# Swapping side chains in a minibinder against a GIY-YIG nuclease

The target is a GIY-YIG nuclease family protein from a Betaproteobacteria bacterium.

Target sequence: MAHLSTRALAARARAAKRWYVYLILCRRGAIYTGIARNVAVRYAQHVAGTGARYTHANPPSCLLVKFACLNQSEASRMEAAIKRLAASDKRKLVDKTGATVRKLLFG

Starting binder: MAKIRLQFGDVEIEIVIPEDILSTDSDLYITTKLAQLLAPMFKAHGISKKEMDKFFKELENTPDGPEEFIKIMFKKFAEAIEKKKEKQ

Backbone model:
């Protein structure tokens, strides 16, 4: 038990420190877009009601997708671009890779 | 199963993490399940927003994935055991 859970999870934690853009499905179908270095922790903050004013008022239903970015600047640019999309277009991103999304947003 | 105790002032929360969560390799699944475990525990024990923020702030800049989250929870469990021994 202990070596399986801790060792498997420790190997994933050795991943390079990156910034991510993530999408959360909220109550009533709204999609919240944010950036973080640790999406798991950030999502847990949103679920606990301490993440953002919007997700406090509109509790999360699930974490839809995350996209790895080179750094905070790219994550911020991607976040802003995704926020400008209509809800239907945001939902289309869920099945796509980060590379495909970057092409869609920035050409 | 992993049994973790978190201390917030005089309040102690015991969290049991099922083995099926710890053995999966889906970050989205693990993230969803961990959030589902923690949120009602915080609410049920009256953990303030300030104390929740403090807990999550310690973790927010760690590398992505649930691993550092779980690692810190285990570390706090080890500290709680040590503190309990000192009182005896």

All structures and outcomes here come from computation, not from experiment.

## 1. L34F/M52K

The starting binder, our first reference, cannot be placed reliably on the target, so its L34 and M52 have no assignable contacts. This variant is a better predicted binder and becomes the reference. K52, in helix 3, hydrogen-bonds to the backbone of target A48 and rests against T50, perhaps anchoring the helix. Binder F34 makes no lasting contact but could help indirectly.

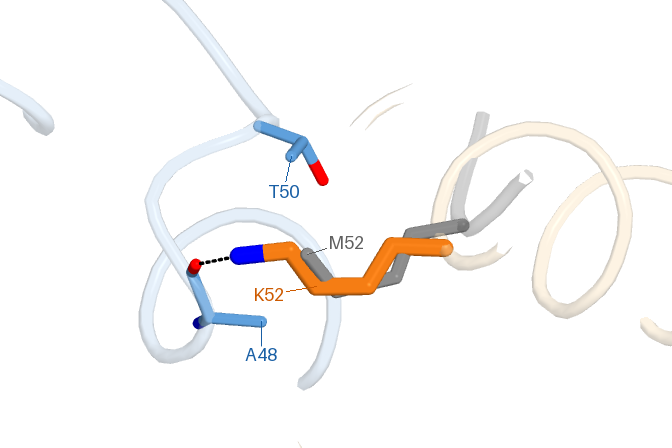
M52K beside target A48 and T50, with the old side chain gray, the new one orange and target residues blue. The close-ups each come from a single predicted structure, whose polar contacts are dashed; the description keeps to bonds found in a majority of the models.

## 2. Q36H/K49Q

In helix 2, binder Q36 hydrogen-bonds to the backbone of target S61; in helix 3, K49 grazes target T50. Predicted affinity rises, and both swaps are kept. H36 retains the backbone bond and adds packing against target Y43 and V47, plus a hydrogen bond to Y43. A ring that both packs and bonds is the likely benefit, since binder Q49 remains marginal.

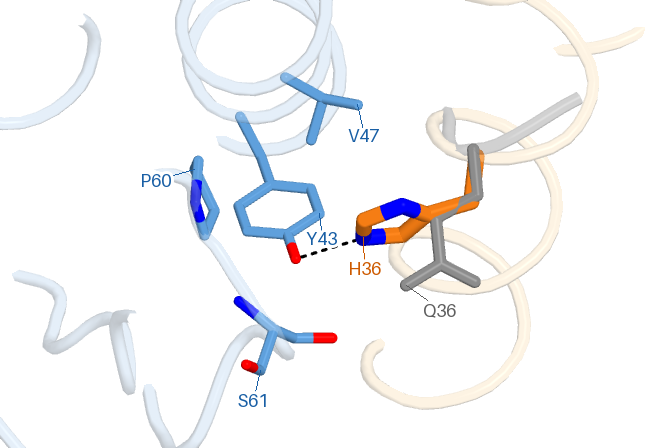
Q36H with target Y43, V47, P60 and S61.

## 3. E14Q/A35S

Binder E14 lies on a strand without steady target contact, while A35 sits against target Y43, A44 and V47. Predicted affinity is essentially unchanged, and the reference stays. S35 keeps the same neighbors, suggesting that either small side chain fits.

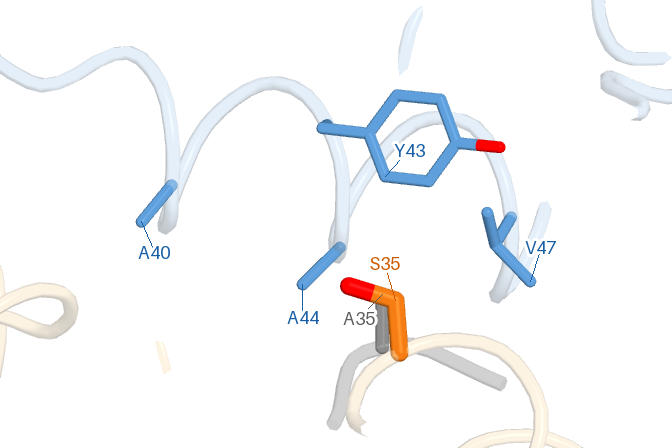
A35S with target A40, Y43, A44 and V47.

## 4. G9K/A35S/G65D

The same swap facing target Y43, A44 and V47 now accompanies changes to two binder loop glycines that lack steady contacts. The set is predicted to stabilize the complex and is carried forward. D65 brushes target N38, K9 finds no partner, and binder L59 and E60 gain hydrogen bonds to target N38 and Q45, respectively. Replacing flexible glycines may help organize the loops.

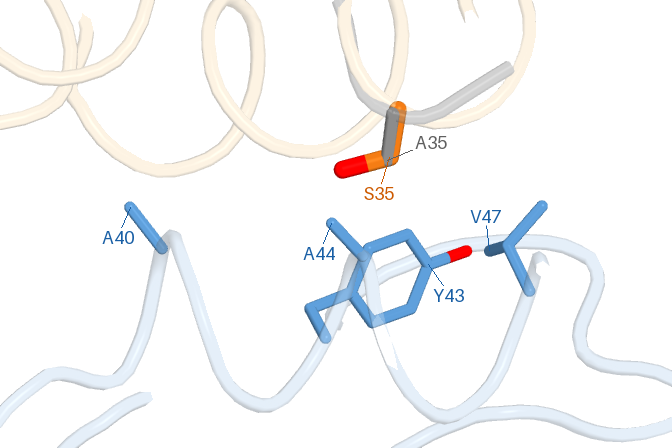
A35S facing target Y43, A44 and V47.

## 5. T31V/H36E/F69I

Binder T31 touches target A40, Y43 and L63; H36 bonds to target Y43 and S61; F69 covers target A40, V41 and A44. Predicted affinity falls, so the reference stands. V31 keeps its neighbors, but E36 loses both bonds and I69 reaches only target V41. Losing either ring could account for the decline.

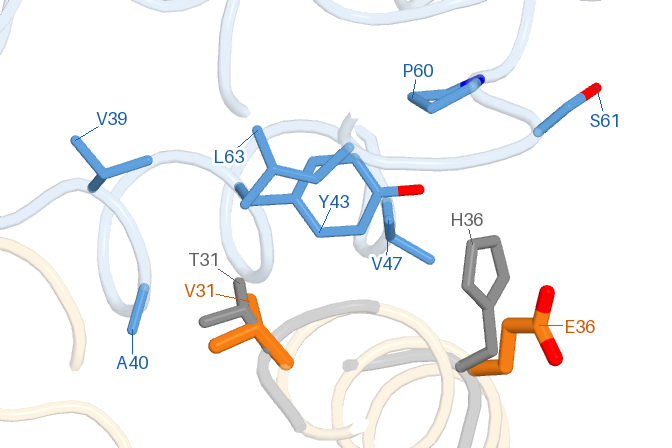
T31V and H36E with target A40, Y43, V47, S61 and L63.

## 6. T32I/F56I

Binder T32 touches target C62 and bonds to the L63 backbone, while binder F56 lies across target V41, A44, Q45 and A48. The variant is a far poorer predicted binder, with no reliable placement, and is dropped. Isoleucine offers neither threonine's hydroxyl nor phenylalanine's broad face, and either loss might be responsible.

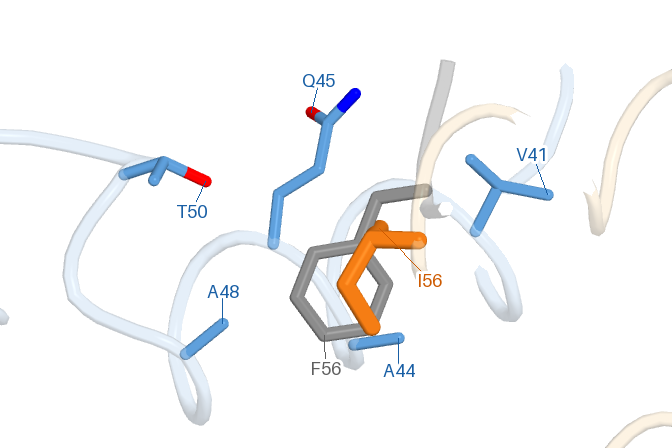
F56I with target V41, A44, Q45 and A48.

## 7. K57R/L59R/F69M

Binder K57 skims target Q45, L59 touches target V41 and bonds through its backbone to N38, and F69 covers target A40, V41 and A44. Predicted affinity falls steeply, and nothing is kept. No dependable binding geometry emerges. A charged arginine beside the target's nonpolar V41 is one possible cause.

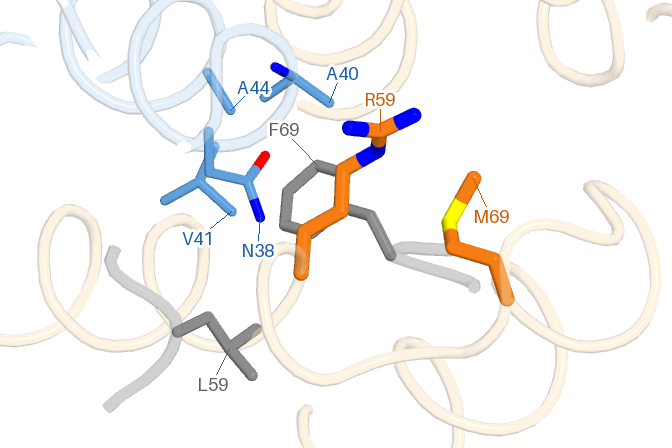
F69M and L59R, overlaid on the earlier design's pose, near target N38, A40, V41 and A44.

## 8. E19D/T31V/H36E

Binder E19 has no steady partner, whereas T31 and H36 both meet target Y43 and its surroundings. These swaps are predicted to destabilize the complex greatly and are discarded. E36 again forfeits histidine's bonds, V31 loses target L63, and the salt bridge from binder D27 to target K66 disappears. H36E is the chemical suspect, though it is not isolated.

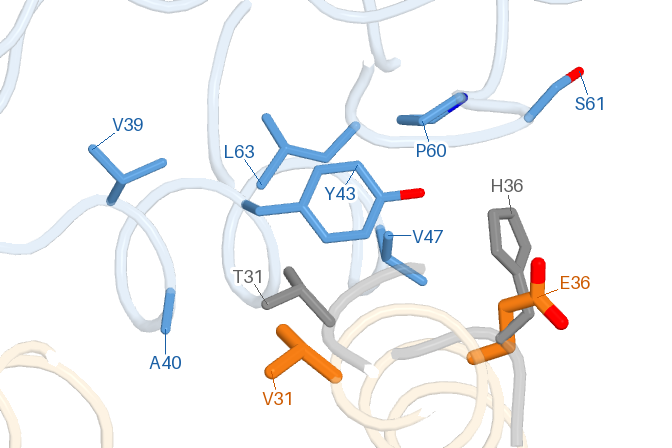
T31V and H36E near target Y43, V47, S61 and L63.

## 9. H36N/D64P

Binder H36 packs against target Y43 and V47. The binder's loop residue D64 bonds to the backbone of target V39 and A40 and pairs with K66. A much poorer predicted binder results, leaving the reference in place. N36 preserves histidine's hydrogen bonds but not its packing, and P64 touches only target A16. Both the missing ring and the missing carboxylate plausibly matter.

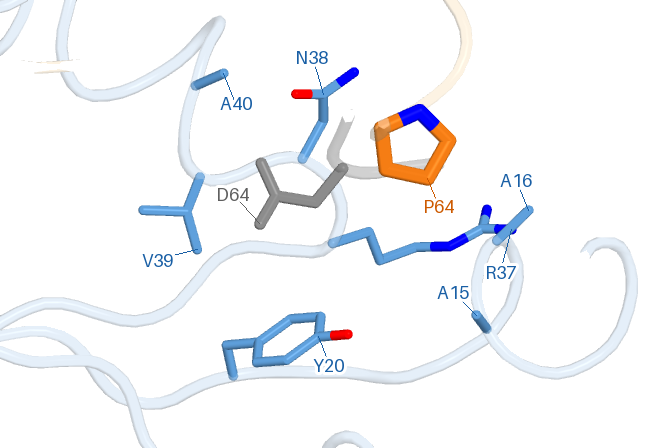
D64P with target A16, Y20, N38, V39 and A40.

## 10. L38F/N61D/P63G

Binder L38 grazes target A44. In the loop, the backbones of N61 and P63 bond to target R37 and N38, respectively, and P63 also meets target A16. Predicted affinity falls, and the variant is set aside. F38 and D61 hold no steady contacts, and G63 makes only glancing ones. Glycine may leave the loop too mobile to hold its bonds.

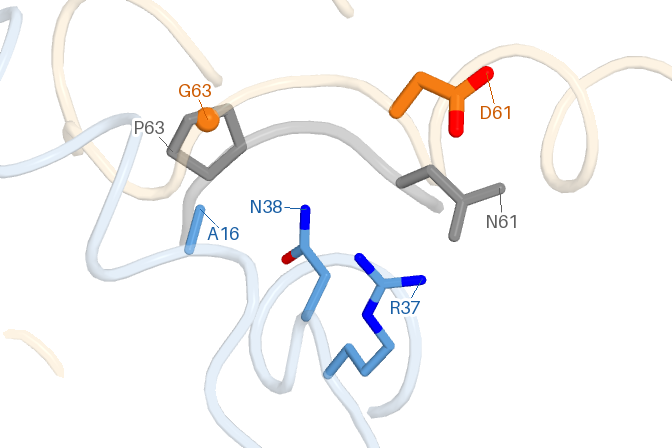
P63G and N61D with target A16, R37 and N38.

## 11. T31V/L38I/Q49K

Binder T31 nestles among target A40, Y43 and L63, L38 skims target A44, and Q49 touches target T50. The combination is predicted to stabilize the complex and becomes the reference. V31 and K49 keep those partners, I38 has none, and binder K52 regains its bond to target A48. Valine may suit this largely nonpolar patch, which would point to its companion swaps in variants 5 and 8.

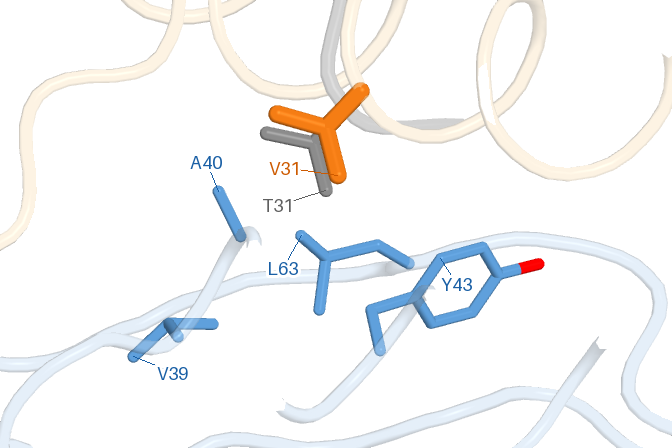
T31V with target V39, A40, Y43 and L63.

## 12. K52N/D53E

Binder K52 bonds to the backbone of target A48, and D53 rests against target T50. This variant is a poorer predicted binder and is not kept. E53 maintains its contact, but N52 loses touch with the target, probably because asparagine lacks lysine's reach.

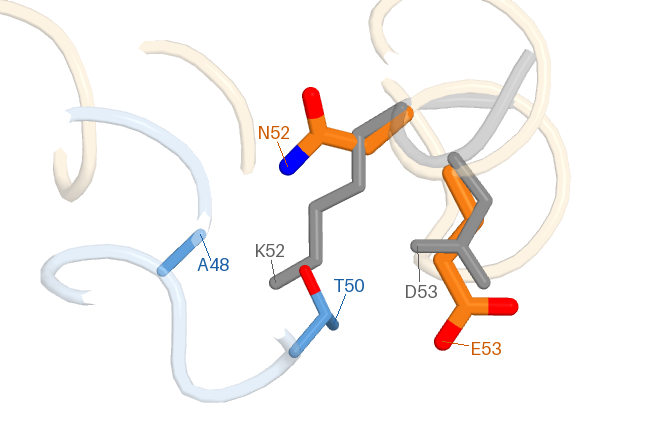
K52N and D53E with target A48 and T50.

## 13. S23K/L28N/H36E

Binder S23 makes no lasting contact, L28 lies against target L63 and K66, and H36 links target Y43, V47 and S61. Predicted affinity drops sharply, so the reference holds. K23 remains unengaged, and N28 gives up target K66 while bonding to the L64 backbone. E36 again loses histidine's bonds, adding to the case that glutamate fits poorly here.

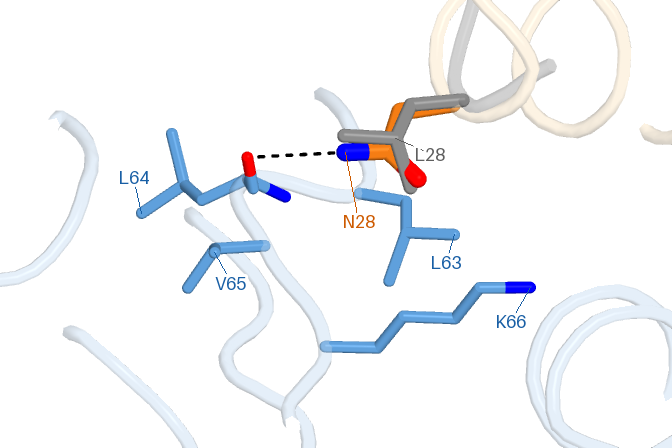
L28N with target L63, L64, V65 and K66.

## 14. P63D/F69D

Binder P63 contacts target A16 and N38, while F69, in helix 4, covers target A40, V41 and A44. Predicted affinity rises, and both aspartates are carried forward. D63 keeps proline's contacts and adds a salt bridge to target R37. D69 hydrogen-bonds to target N38 and still touches A40, which binder M73 now meets too. The new polar interactions appear to outweigh the lost aromatic packing.

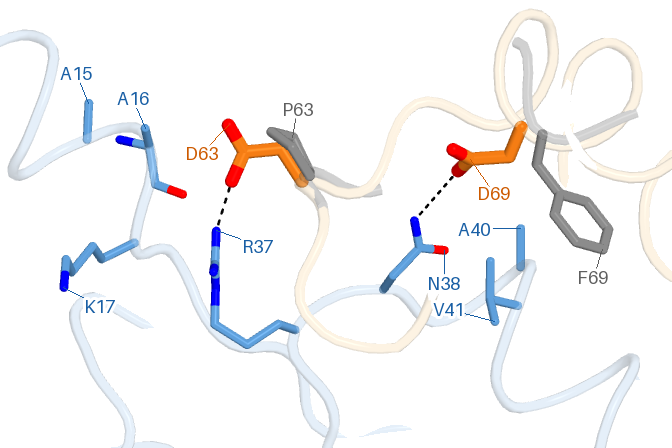
P63D and F69D with target A16, R37, N38, A40 and V41.

## 15. L28Y/D64L

Binder L28 touches target L63 and K66, while D64 engages target K66 and the V39 and A40 backbone. The pair is predicted to destabilize the complex severely and is rejected. Y28 gains contacts, including a bond to the target K66 backbone, but L64 merely brushes target N38, and neighboring loop bonds vanish. As in variant 9, removing the carboxylate probably unseats the loop.

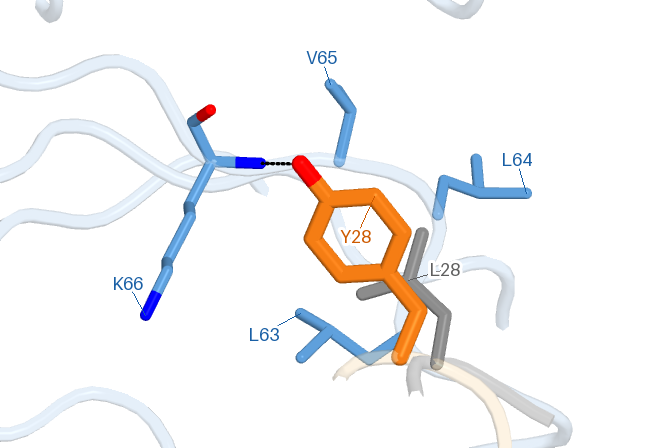
L28Y with target L63, V65 and K66.

## 16. A39E/E60K/N61S

Binder A39 touches target V47, E60 lightly meets target R37, N38 and V41, and N61's backbone bonds to target R37. The result is a poorer predicted binder, and the reference remains. E39 still meets target V47, but K60 disengages and S61 loses the backbone bond. Binder T62 and D64 also lose bonds, suggesting a disturbed loop.

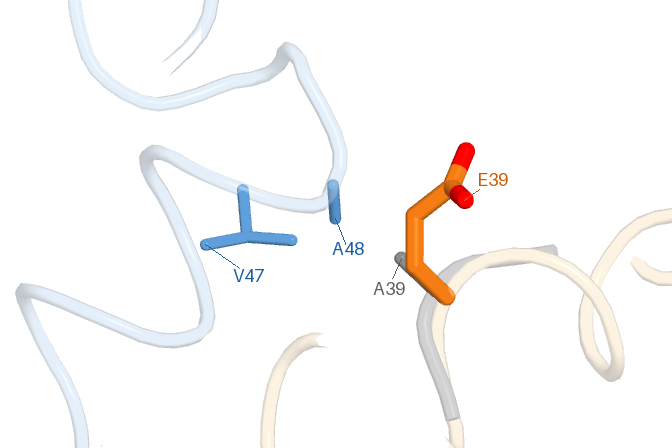
A39E with target V47 and A48.

## 17. V31T/D53N/F56Q

Binder V31 contacts target A40, Y43 and L63, D53 grazes target T50, and F56 spans target A44, Q45 and A48. Predicted affinity falls a long way, and the swaps are dropped. The binder can no longer be placed with confidence. Variant 6 also lost F56 and its placement, which implicates the ring without isolating it.

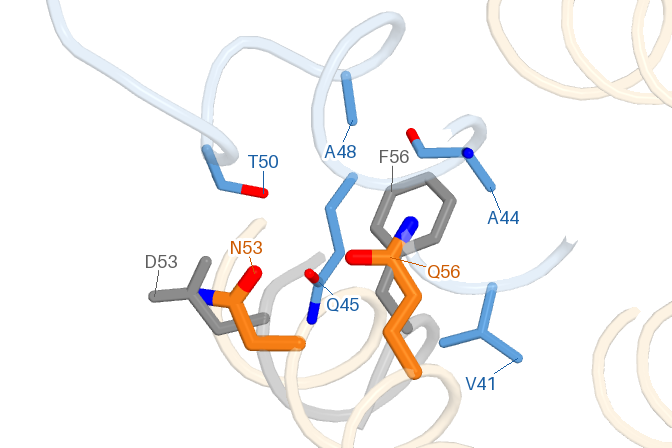
F56Q and D53N with target A44, Q45, A48 and T50.

## 18. T32K/D63P/D69R

Binder T32 bonds to the target L63 backbone, D63 pairs with target R37, and D69 bonds to target N38. This variant is a far poorer predicted binder and is discarded. With no trustworthy pose to inspect, we can only infer that long cationic side chains fit badly where short polar ones bonded, and that the lost salt bridge adds to the cost.

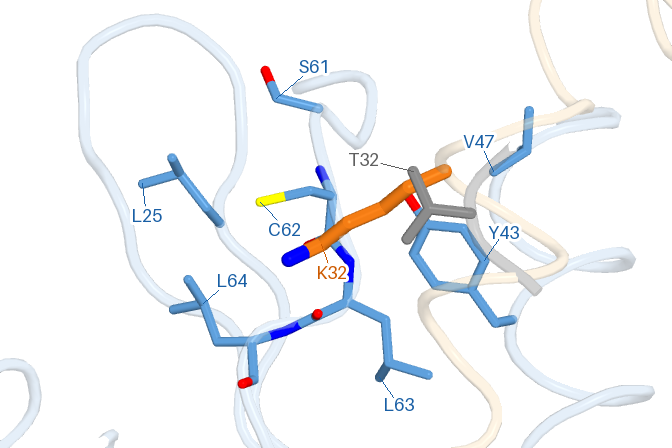
T32K, overlaid on the earlier design's pose, near target Y43, C62 and L63.

## 19. F42I/F56Y

Binder F42 touches target A48, and F56 lies over target A44, Q45 and A48. Predicted affinity holds about level, so the reference is retained. I42 loses its contact, while Y56 keeps phenylalanine's partners. Either aromatic ring seems acceptable at binder position 56.

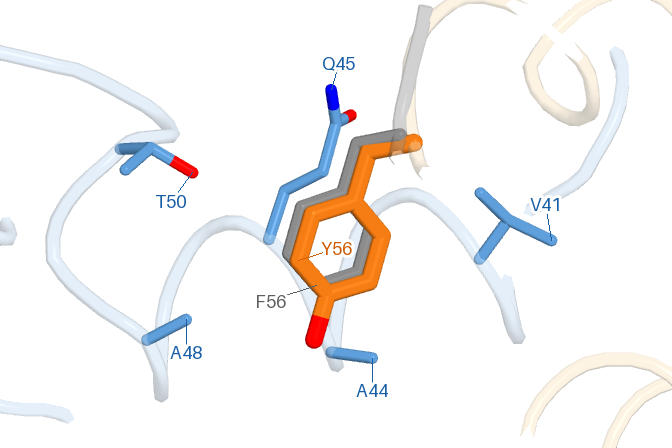
F56Y with target V41, A44, Q45 and A48.

## What the predictions favor

The best design is variant 14, a far better predicted binder than the start, with a confidently modelled interface. It carries G9K/T31V/L34F/A35S/Q36H/L38I/M52K/P63D/G65D/F69D.

Final binder: MAKIRLQFKDVEIEIVIPEDILSTDSDLYIVTKFSHLIAPMFKAHGISKKEKDKFFKELENTDDDPEEDIKIMFKKFAEAIEKKKEKQ

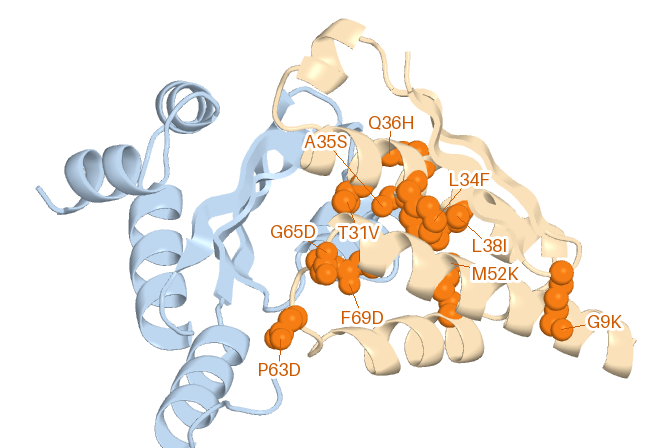
The final complex, with the target pale blue, the binder pale orange and side chains that differ from the start as orange spheres.

Because the swaps come in groups, preferences at single positions are inferences. On binder helix 2, the predictions favor close packing around target Y43: valine at 31, a small residue at 35, and threonine at 32 to bond to the target's strand backbone. Histidine at 36 supplies both packing and hydrogen bonds.

On helix 3, they favor an aromatic ring at 56 over target A44 and A48, and a lysine at 52 long enough to reach the target backbone. In the following loop and helix 4, they favor aspartates at 63, 64 and 69, facing target R37, K66 and N38, respectively, with binder N61 and T62 extending the hydrogen-bond network.

The changes to avoid in the binder are those that accompany lower predicted affinity: glutamate or asparagine at 36, bulky replacements at 32, asparagine at 52, nonaromatic residues at 56, arginine at 59 or 69, glycine at 63, and loss of the carboxylate at 64.